Substitutions in a minibinder against molybdenum cofactor guanylyltransferase

The target is a molybdenum cofactor guanylyltransferase from Pseudomonadota, possibly a single domain of it. The site examined spans helices and loops and mixes hydrophobic, aromatic and polar side chains.

Target sequence: MTPTPADRDRRAPDDALFPPPPTSPAPDAVASAVDAVAEQPWPTPGAVTGVVLAGGRGERMGGVDKGLQTLAGLPLALHALLRLQQQRGGWIGACLINANRNLGAYEAFGVPVWPDLHGDFAGPLAGMAAALTHCETPYVLTVPCDSPRFPLDLADRLCQALMRERADIAMAAAPETDGAVRPQPVFCLLHVGLLGSLLDFLQSGRRKIDAWTRTHRTVVVPFDGPADDPRAFANINTLAELHTLQRDLPLGAGAGA

Starting binder, 90 residues: MDDALKNMDPEDKEEFKEEYDKLEEAVRDFEDDDDDDDDDRRRKTLSEILRIILEFRELILKYRPYISEEFRYSFYYRLSDVIEKFLRRR

Everything said here about structure and binding comes from computed predictions, not measurements. Each mutant is built on the current lead and compared with it. The first lead is the starting binder, which has no reliable placement on the target.

The first mutant, R42K/R57Y/F86M, alters the binder's second and third helices, where no contacts can yet be assigned. Predicted binding is reduced. The mutant also lacks a reliable placement, so there are no contacts to explain the decline.

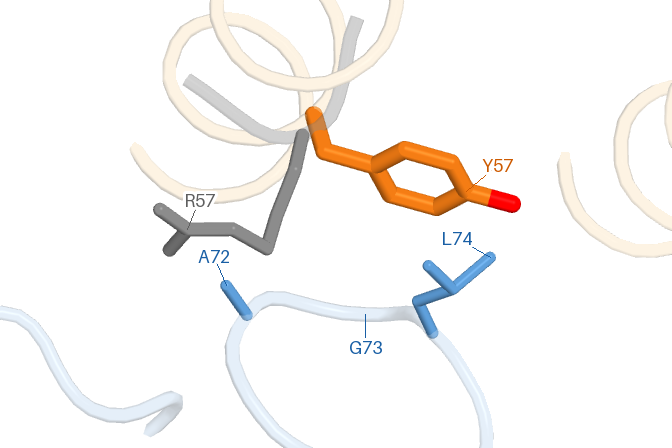
R57Y near target Ala72, Gly73 and Leu74, with the earlier binder laid onto the new pose (old side chain gray, new orange, target residues blue). Each close-up shows one of several predicted models, with close polar atoms joined by dashes; the text goes by what most predictions agree on, which may be fewer bonds.

R90K changes the binder's last residue, a loop arginine with no assignable partner. Predicted binding is essentially unchanged. One positive side chain replaces another, and the binder's position remains uncertain.

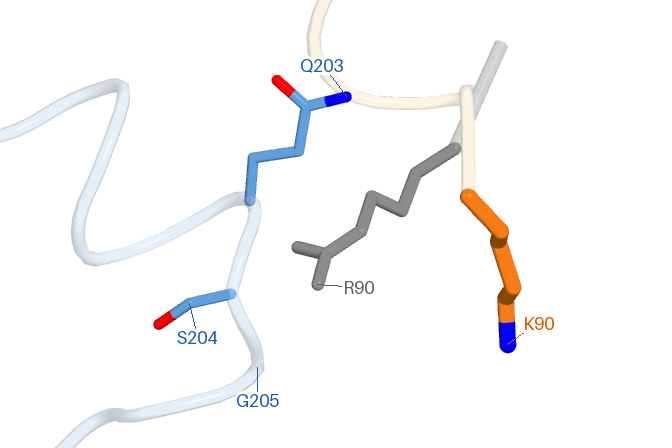
R90K with target Gln203, Ser204 and Gly205.

D3E/Y76H replaces a loop aspartate and a third-helix tyrosine, neither with defined contacts. The modelled interaction gets stronger, and this mutant becomes the current lead. The binder now has a defined pose, in which its His76 lies against target Trp114, His134 and Glu136 and hydrogen-bonds to the latter two. A compact ring that can both donate and accept hydrogen bonds plausibly suits this partly aromatic, partly polar patch. Binder Glu3 has no persistent contact, although the two substitutions are not tested separately.

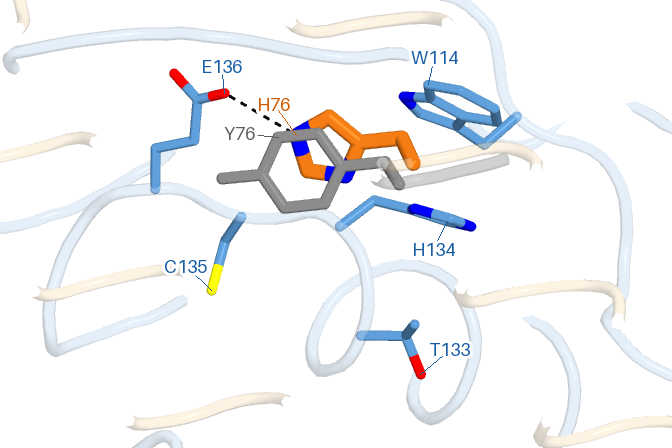
Y76H with target Trp114, His134 and Glu136.

In R57W/E84F, the outgoing binder Arg57 hydrogen-bonds to the backbone of target Leu132, Thr133 and Cys135 and rests against Val192, while binder Glu84 only grazes target Leu117 and His118. The modelled interface deteriorates sharply, and the pose becomes unreliable. Tryptophan probably cannot replace a flexible, charged donor among those backbone carbonyls, though Phe84 may share the blame.

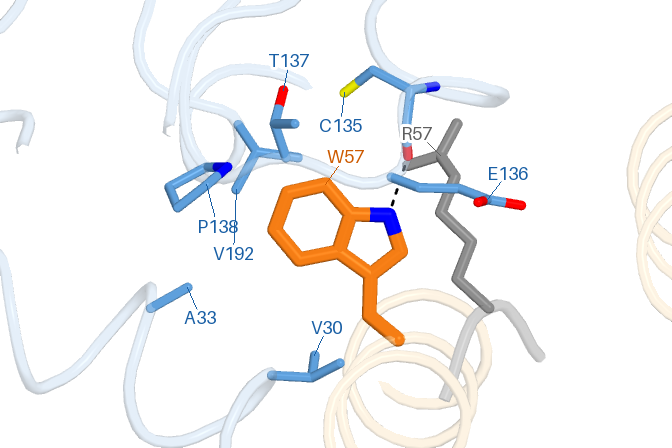
R57W with target Cys135, Glu136, Thr137 and Val192.

R72N/H76V/L87S alters three contacts along the binder's third helix. Arg72 forms a salt bridge with target Glu136, and His76 hydrogen-bonds to target His134 and Glu136. Leu87 meets target His118, Phe121, Leu199 and Gln203, bonding to the last through the backbone. Predicted binding is greatly reduced, with no dependable pose remaining. Charge, hydrogen bonding and hydrophobic bulk are removed together, so their shares cannot be separated.

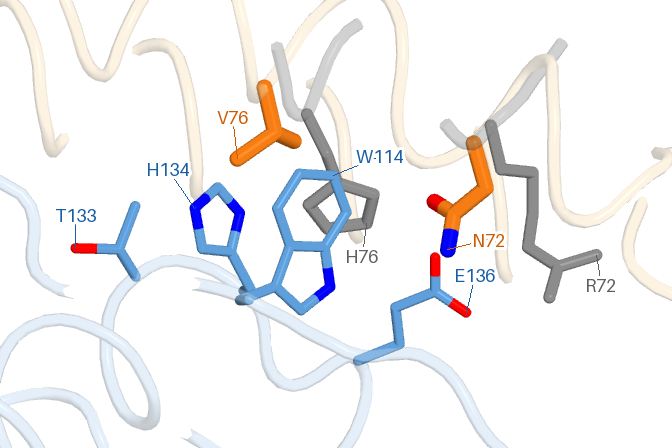
H76V and R72N with target Trp114, His134 and Glu136, the mutant laid onto the earlier pose.

L46M/R57Y replaces binder Leu46, which sits against target Gly196 and Leu199, and the backbone-binding Arg57. The modelled interaction gets much weaker, and the binder loses its defined position. A second aromatic residue at 57 thus accompanies a large loss, suggesting that a ring suits those backbone groups poorly.

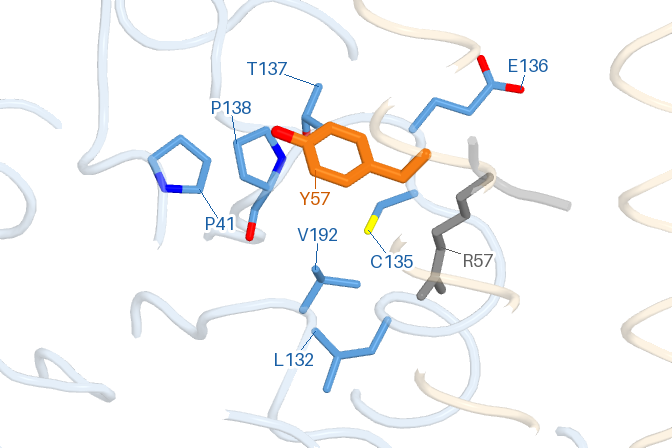
R57Y with target Leu132, Cys135 and Val192.

L46M/H76Y/Y77K combines the same substitution at 46 with a reversal of His76 and the replacement of binder Tyr77, which leans on target Trp114. Predicted binding is reduced, and the pose shifts. Binder Tyr76 touches target His134 and Glu136 without the hydrogen bonds, Met46 and Lys77 only skim target Leu199 and Trp114 respectively, and binder Tyr73 leaves target Pro112. The lost hydrogen bonds and ring contacts probably both matter. Since a pose survives with Met46, Tyr57 is the likelier cause of the preceding collapse.

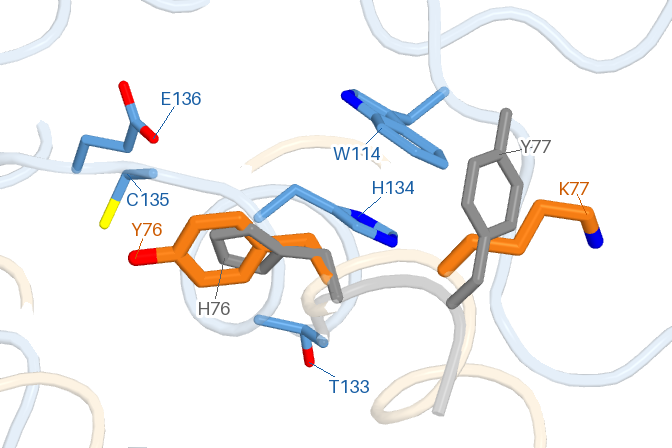
H76Y and Y77K with target Trp114, His134 and Glu136, the earlier binder laid onto the new pose.

R42Y/H76T exchanges binder Arg42, at the fringe of target Gln203, and His76, the partner of target Trp114, His134 and Glu136. The modelled interface deteriorates severely, leaving no trustworthy pose. Threonine, like valine, is probably too short to span this patch, although Tyr42 may contribute.

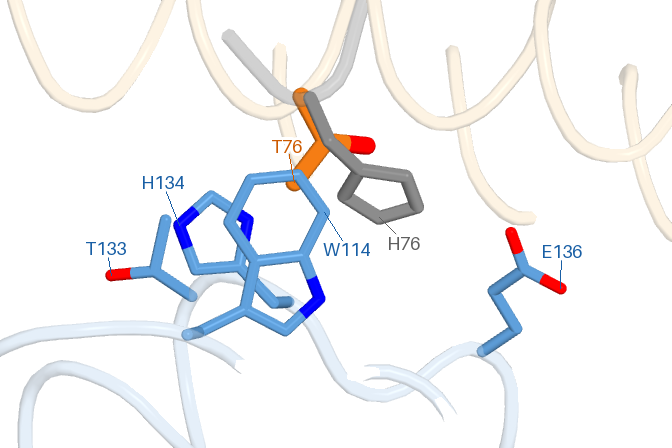
H76T with target Trp114, His134 and Glu136, the mutant laid onto the earlier pose.

L87K puts a charge in place of the binder leucine that meets target His118, Phe121, Leu199 and Gln203. Predicted binding stays about the same, and the lead is retained. Lys87 keeps only the His118 contact, while a shift in pose lets binder Leu50 take over from Leu46 against target Leu199. This rearrangement may offset the lost packing.

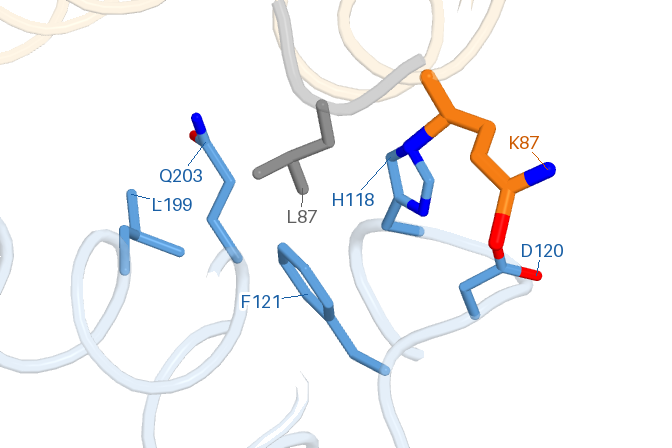
L87K with target His118, Phe121, Leu199 and Gln203.

S80A removes the binder hydroxyl that hydrogen-bonds to target His134. The modelled interaction holds roughly steady, so Ser80 stays. Ala80 makes only marginal contact with His134, which suggests that this hydrogen bond is dispensable.

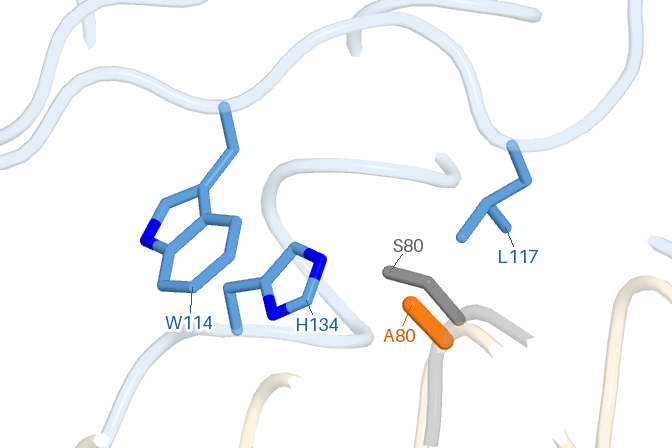
S80A with target Trp114, Leu117 and His134.

L87I revisits the binder leucine beside target His118, Phe121, Leu199 and Gln203. Predicted binding is effectively unchanged, and the substitution is not kept. Ile87 retains all these neighbours except Leu199 but loses the backbone hydrogen bond, while binder Arg57 gains packing with target Cys135. Position 87 appears to accept varied side chains of about this size.

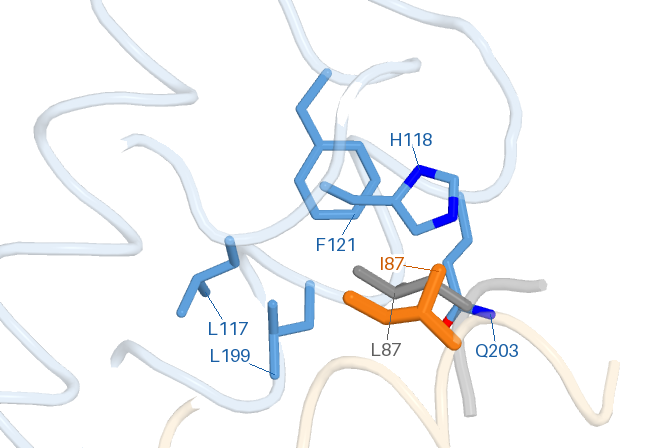
L87I with target His118, Phe121, Leu199 and Gln203.

L46F/R57K/E84K replaces binder Leu46, beside target Gly196 and Leu199; Arg57, bonded to the target backbone; and Glu84, at the edge of target Leu117 and His118. The modelled interaction gets much stronger, and all three substitutions enter the current lead. Lys57 keeps the hydrogen bonds to Leu132, Thr133 and Cys135 and rests against Cys135 instead of Val192. Phe46 and Lys84 make only light contact. As the pose shifts, binder Leu61 reaches target Thr137, binder Leu79 reaches Thr133, and His76 bonds to the backbone of His134. Lysine's smaller charged tip may allow closer seating, but no substitution can be credited alone.

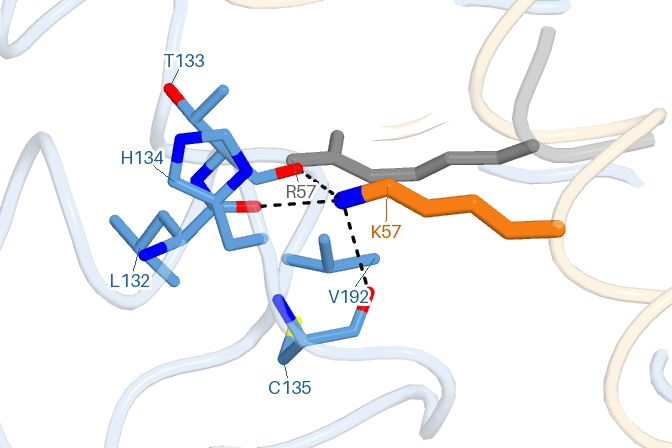
R57K with target Leu132, Thr133, Cys135 and Val192.

L50E/L61F/L79R replaces three binder leucines: Leu50 brushes target Leu195 and Gly196, Leu61 contacts Thr137, and Leu79 contacts Thr133. Predicted binding is heavily reduced, and the placement becomes uncertain. Introducing two charges at uncharged contacts is a likely cause, while the effect of Phe61 is unresolved.

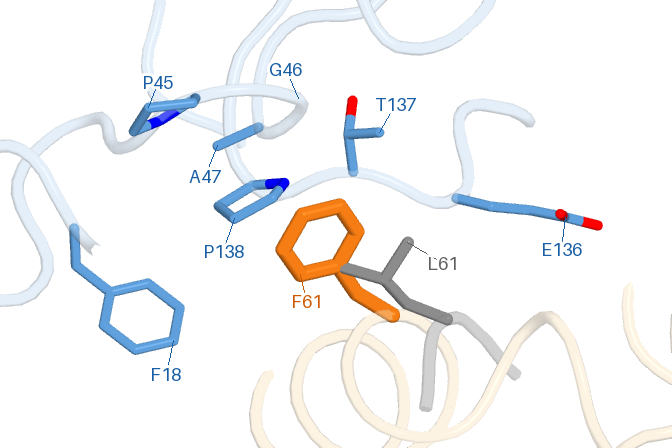
L61F with target Gly46, Ala47, Thr137 and Pro138.

L61W alone enlarges the second-helix residue that touches target Thr137. The modelled interface improves, and Trp61 joins the current lead. It spreads across target Gly46, Ala47, Glu136, Thr137 and Pro138, so its broad ring probably covers loop surface that leucine cannot reach. The gain comes despite a shift in pose that breaks the hydrogen bond from binder Ser80 to target His134.

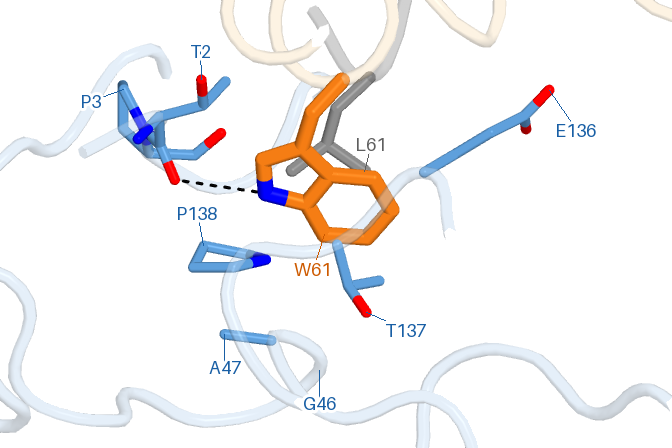
L61W with target Gly46, Ala47, Glu136, Thr137 and Pro138.

K62E/F86L reverses the charge of binder Lys62, which has no lasting target contact, and shortens binder Phe86, which grazes target Gln203. Predicted binding is about unchanged, and neither substitution is kept. The pose moves and neither new residue holds a contact, consistent with both positions being peripheral in this lead.

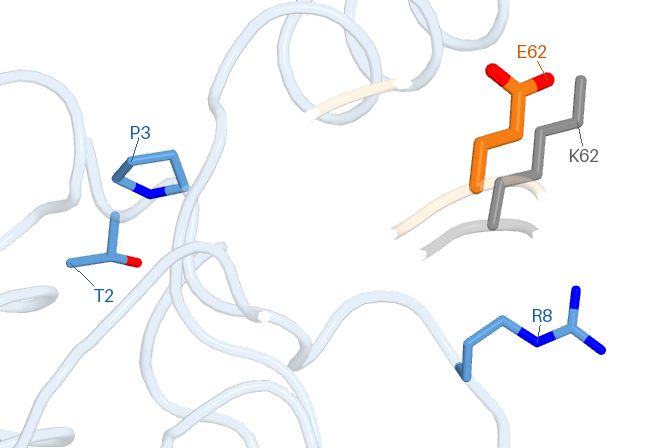
K62E with target Thr2, Pro3 and Arg8.

R42F replaces a second-helix arginine that by now has no consistent target contact. Predicted binding is improved, making this mutant the current lead. Phe42 also stays clear of the target, so the effect appears indirect. Binder Arg43 gains a hydrogen bond to target Gln203, Ser80 regains its bond to His134, and Phe86 meets Leu199. Meanwhile, binder Leu54 leaves target Val192 and binder Arg64 loses a salt bridge with Glu136. The contacts do not show how Phe42 causes this exchange.

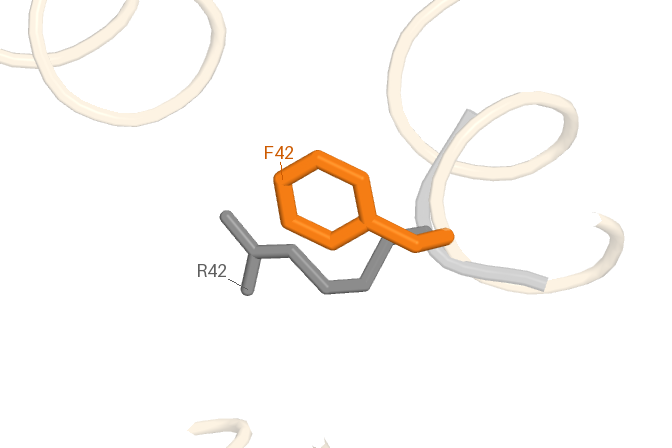
R42F, with no target residue close enough to be drawn.

R51D/F75L/Y77K changes binder Arg51 and Phe75, neither in regular contact with the target, and Tyr77, which lies against target Trp114. The modelled interaction gets weaker. None of the new residues holds a contact, and the pose shifts. Binder Leu54 returns to target Val192, but Arg43 loses its bond to Gln203, and Lys57 loses its Leu132 bond and Cys135 packing. Both mutants carrying Y77K decline, which suggests, without isolating it, that the ring against Trp114 is useful.

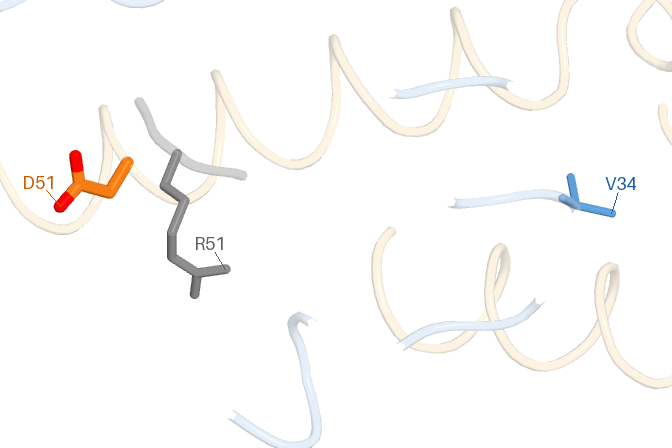
R51D with target Val34.

The best design is the lead produced by R42F, carrying D3E/R42F/L46F/R57K/L61W/Y76H/E84K. Its predicted binding is greatly improved over the start, and its interface is modelled with confidence.

Final sequence: MDEALKNMDPEDKEEFKEEYDKLEEAVRDFEDDDDDDDDDRFRKTFSEILRIILEFKELIWKYRPYISEEFRYSFHYRLSDVIKKFLRRR

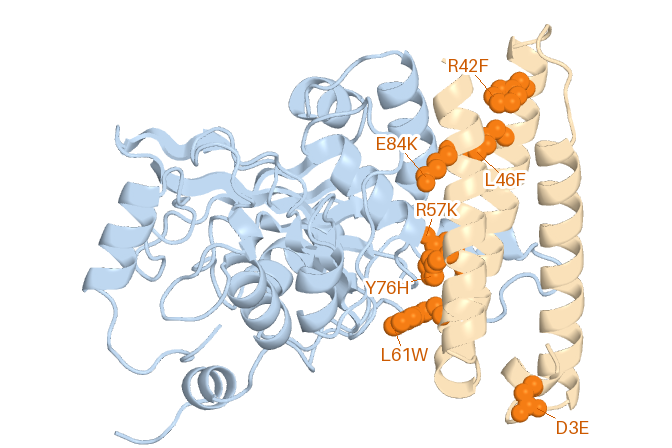
The final complex, with the target pale blue, the binder pale orange and side chains that differ from the start as orange spheres.

The predictions favor a binder that presents two helices to this site. On the second helix, position 57 calls for a flexible, positive donor to the backbone of target Leu132, Thr133 and Cys135, with lysine in the best design. Position 61 favors tryptophan over the target loops around Gly46 and Pro138. On the third helix, histidine at 76 suits target Trp114, His134 and Glu136, supported by binder Tyr73 and Tyr77 against Trp114 and a salt bridge from binder Arg72 to Glu136.

Hydrophobic binder residues Phe46, Leu50, Leu79, Ile83, Phe86 and Leu87 together cover target Leu117, Phe121, Thr133, Leu195 and Leu199, and binder Arg43 pairs with target Asp200 and Gln203. Phenylalanine is favored at binder position 42 without touching the target, while positions 80 and 87 allow some latitude. The predictions argue against aromatic residues at 57, short branched residues at 76, lysine at 77 and charges at 50 and 79, although each of these is tested only alongside other substitutions.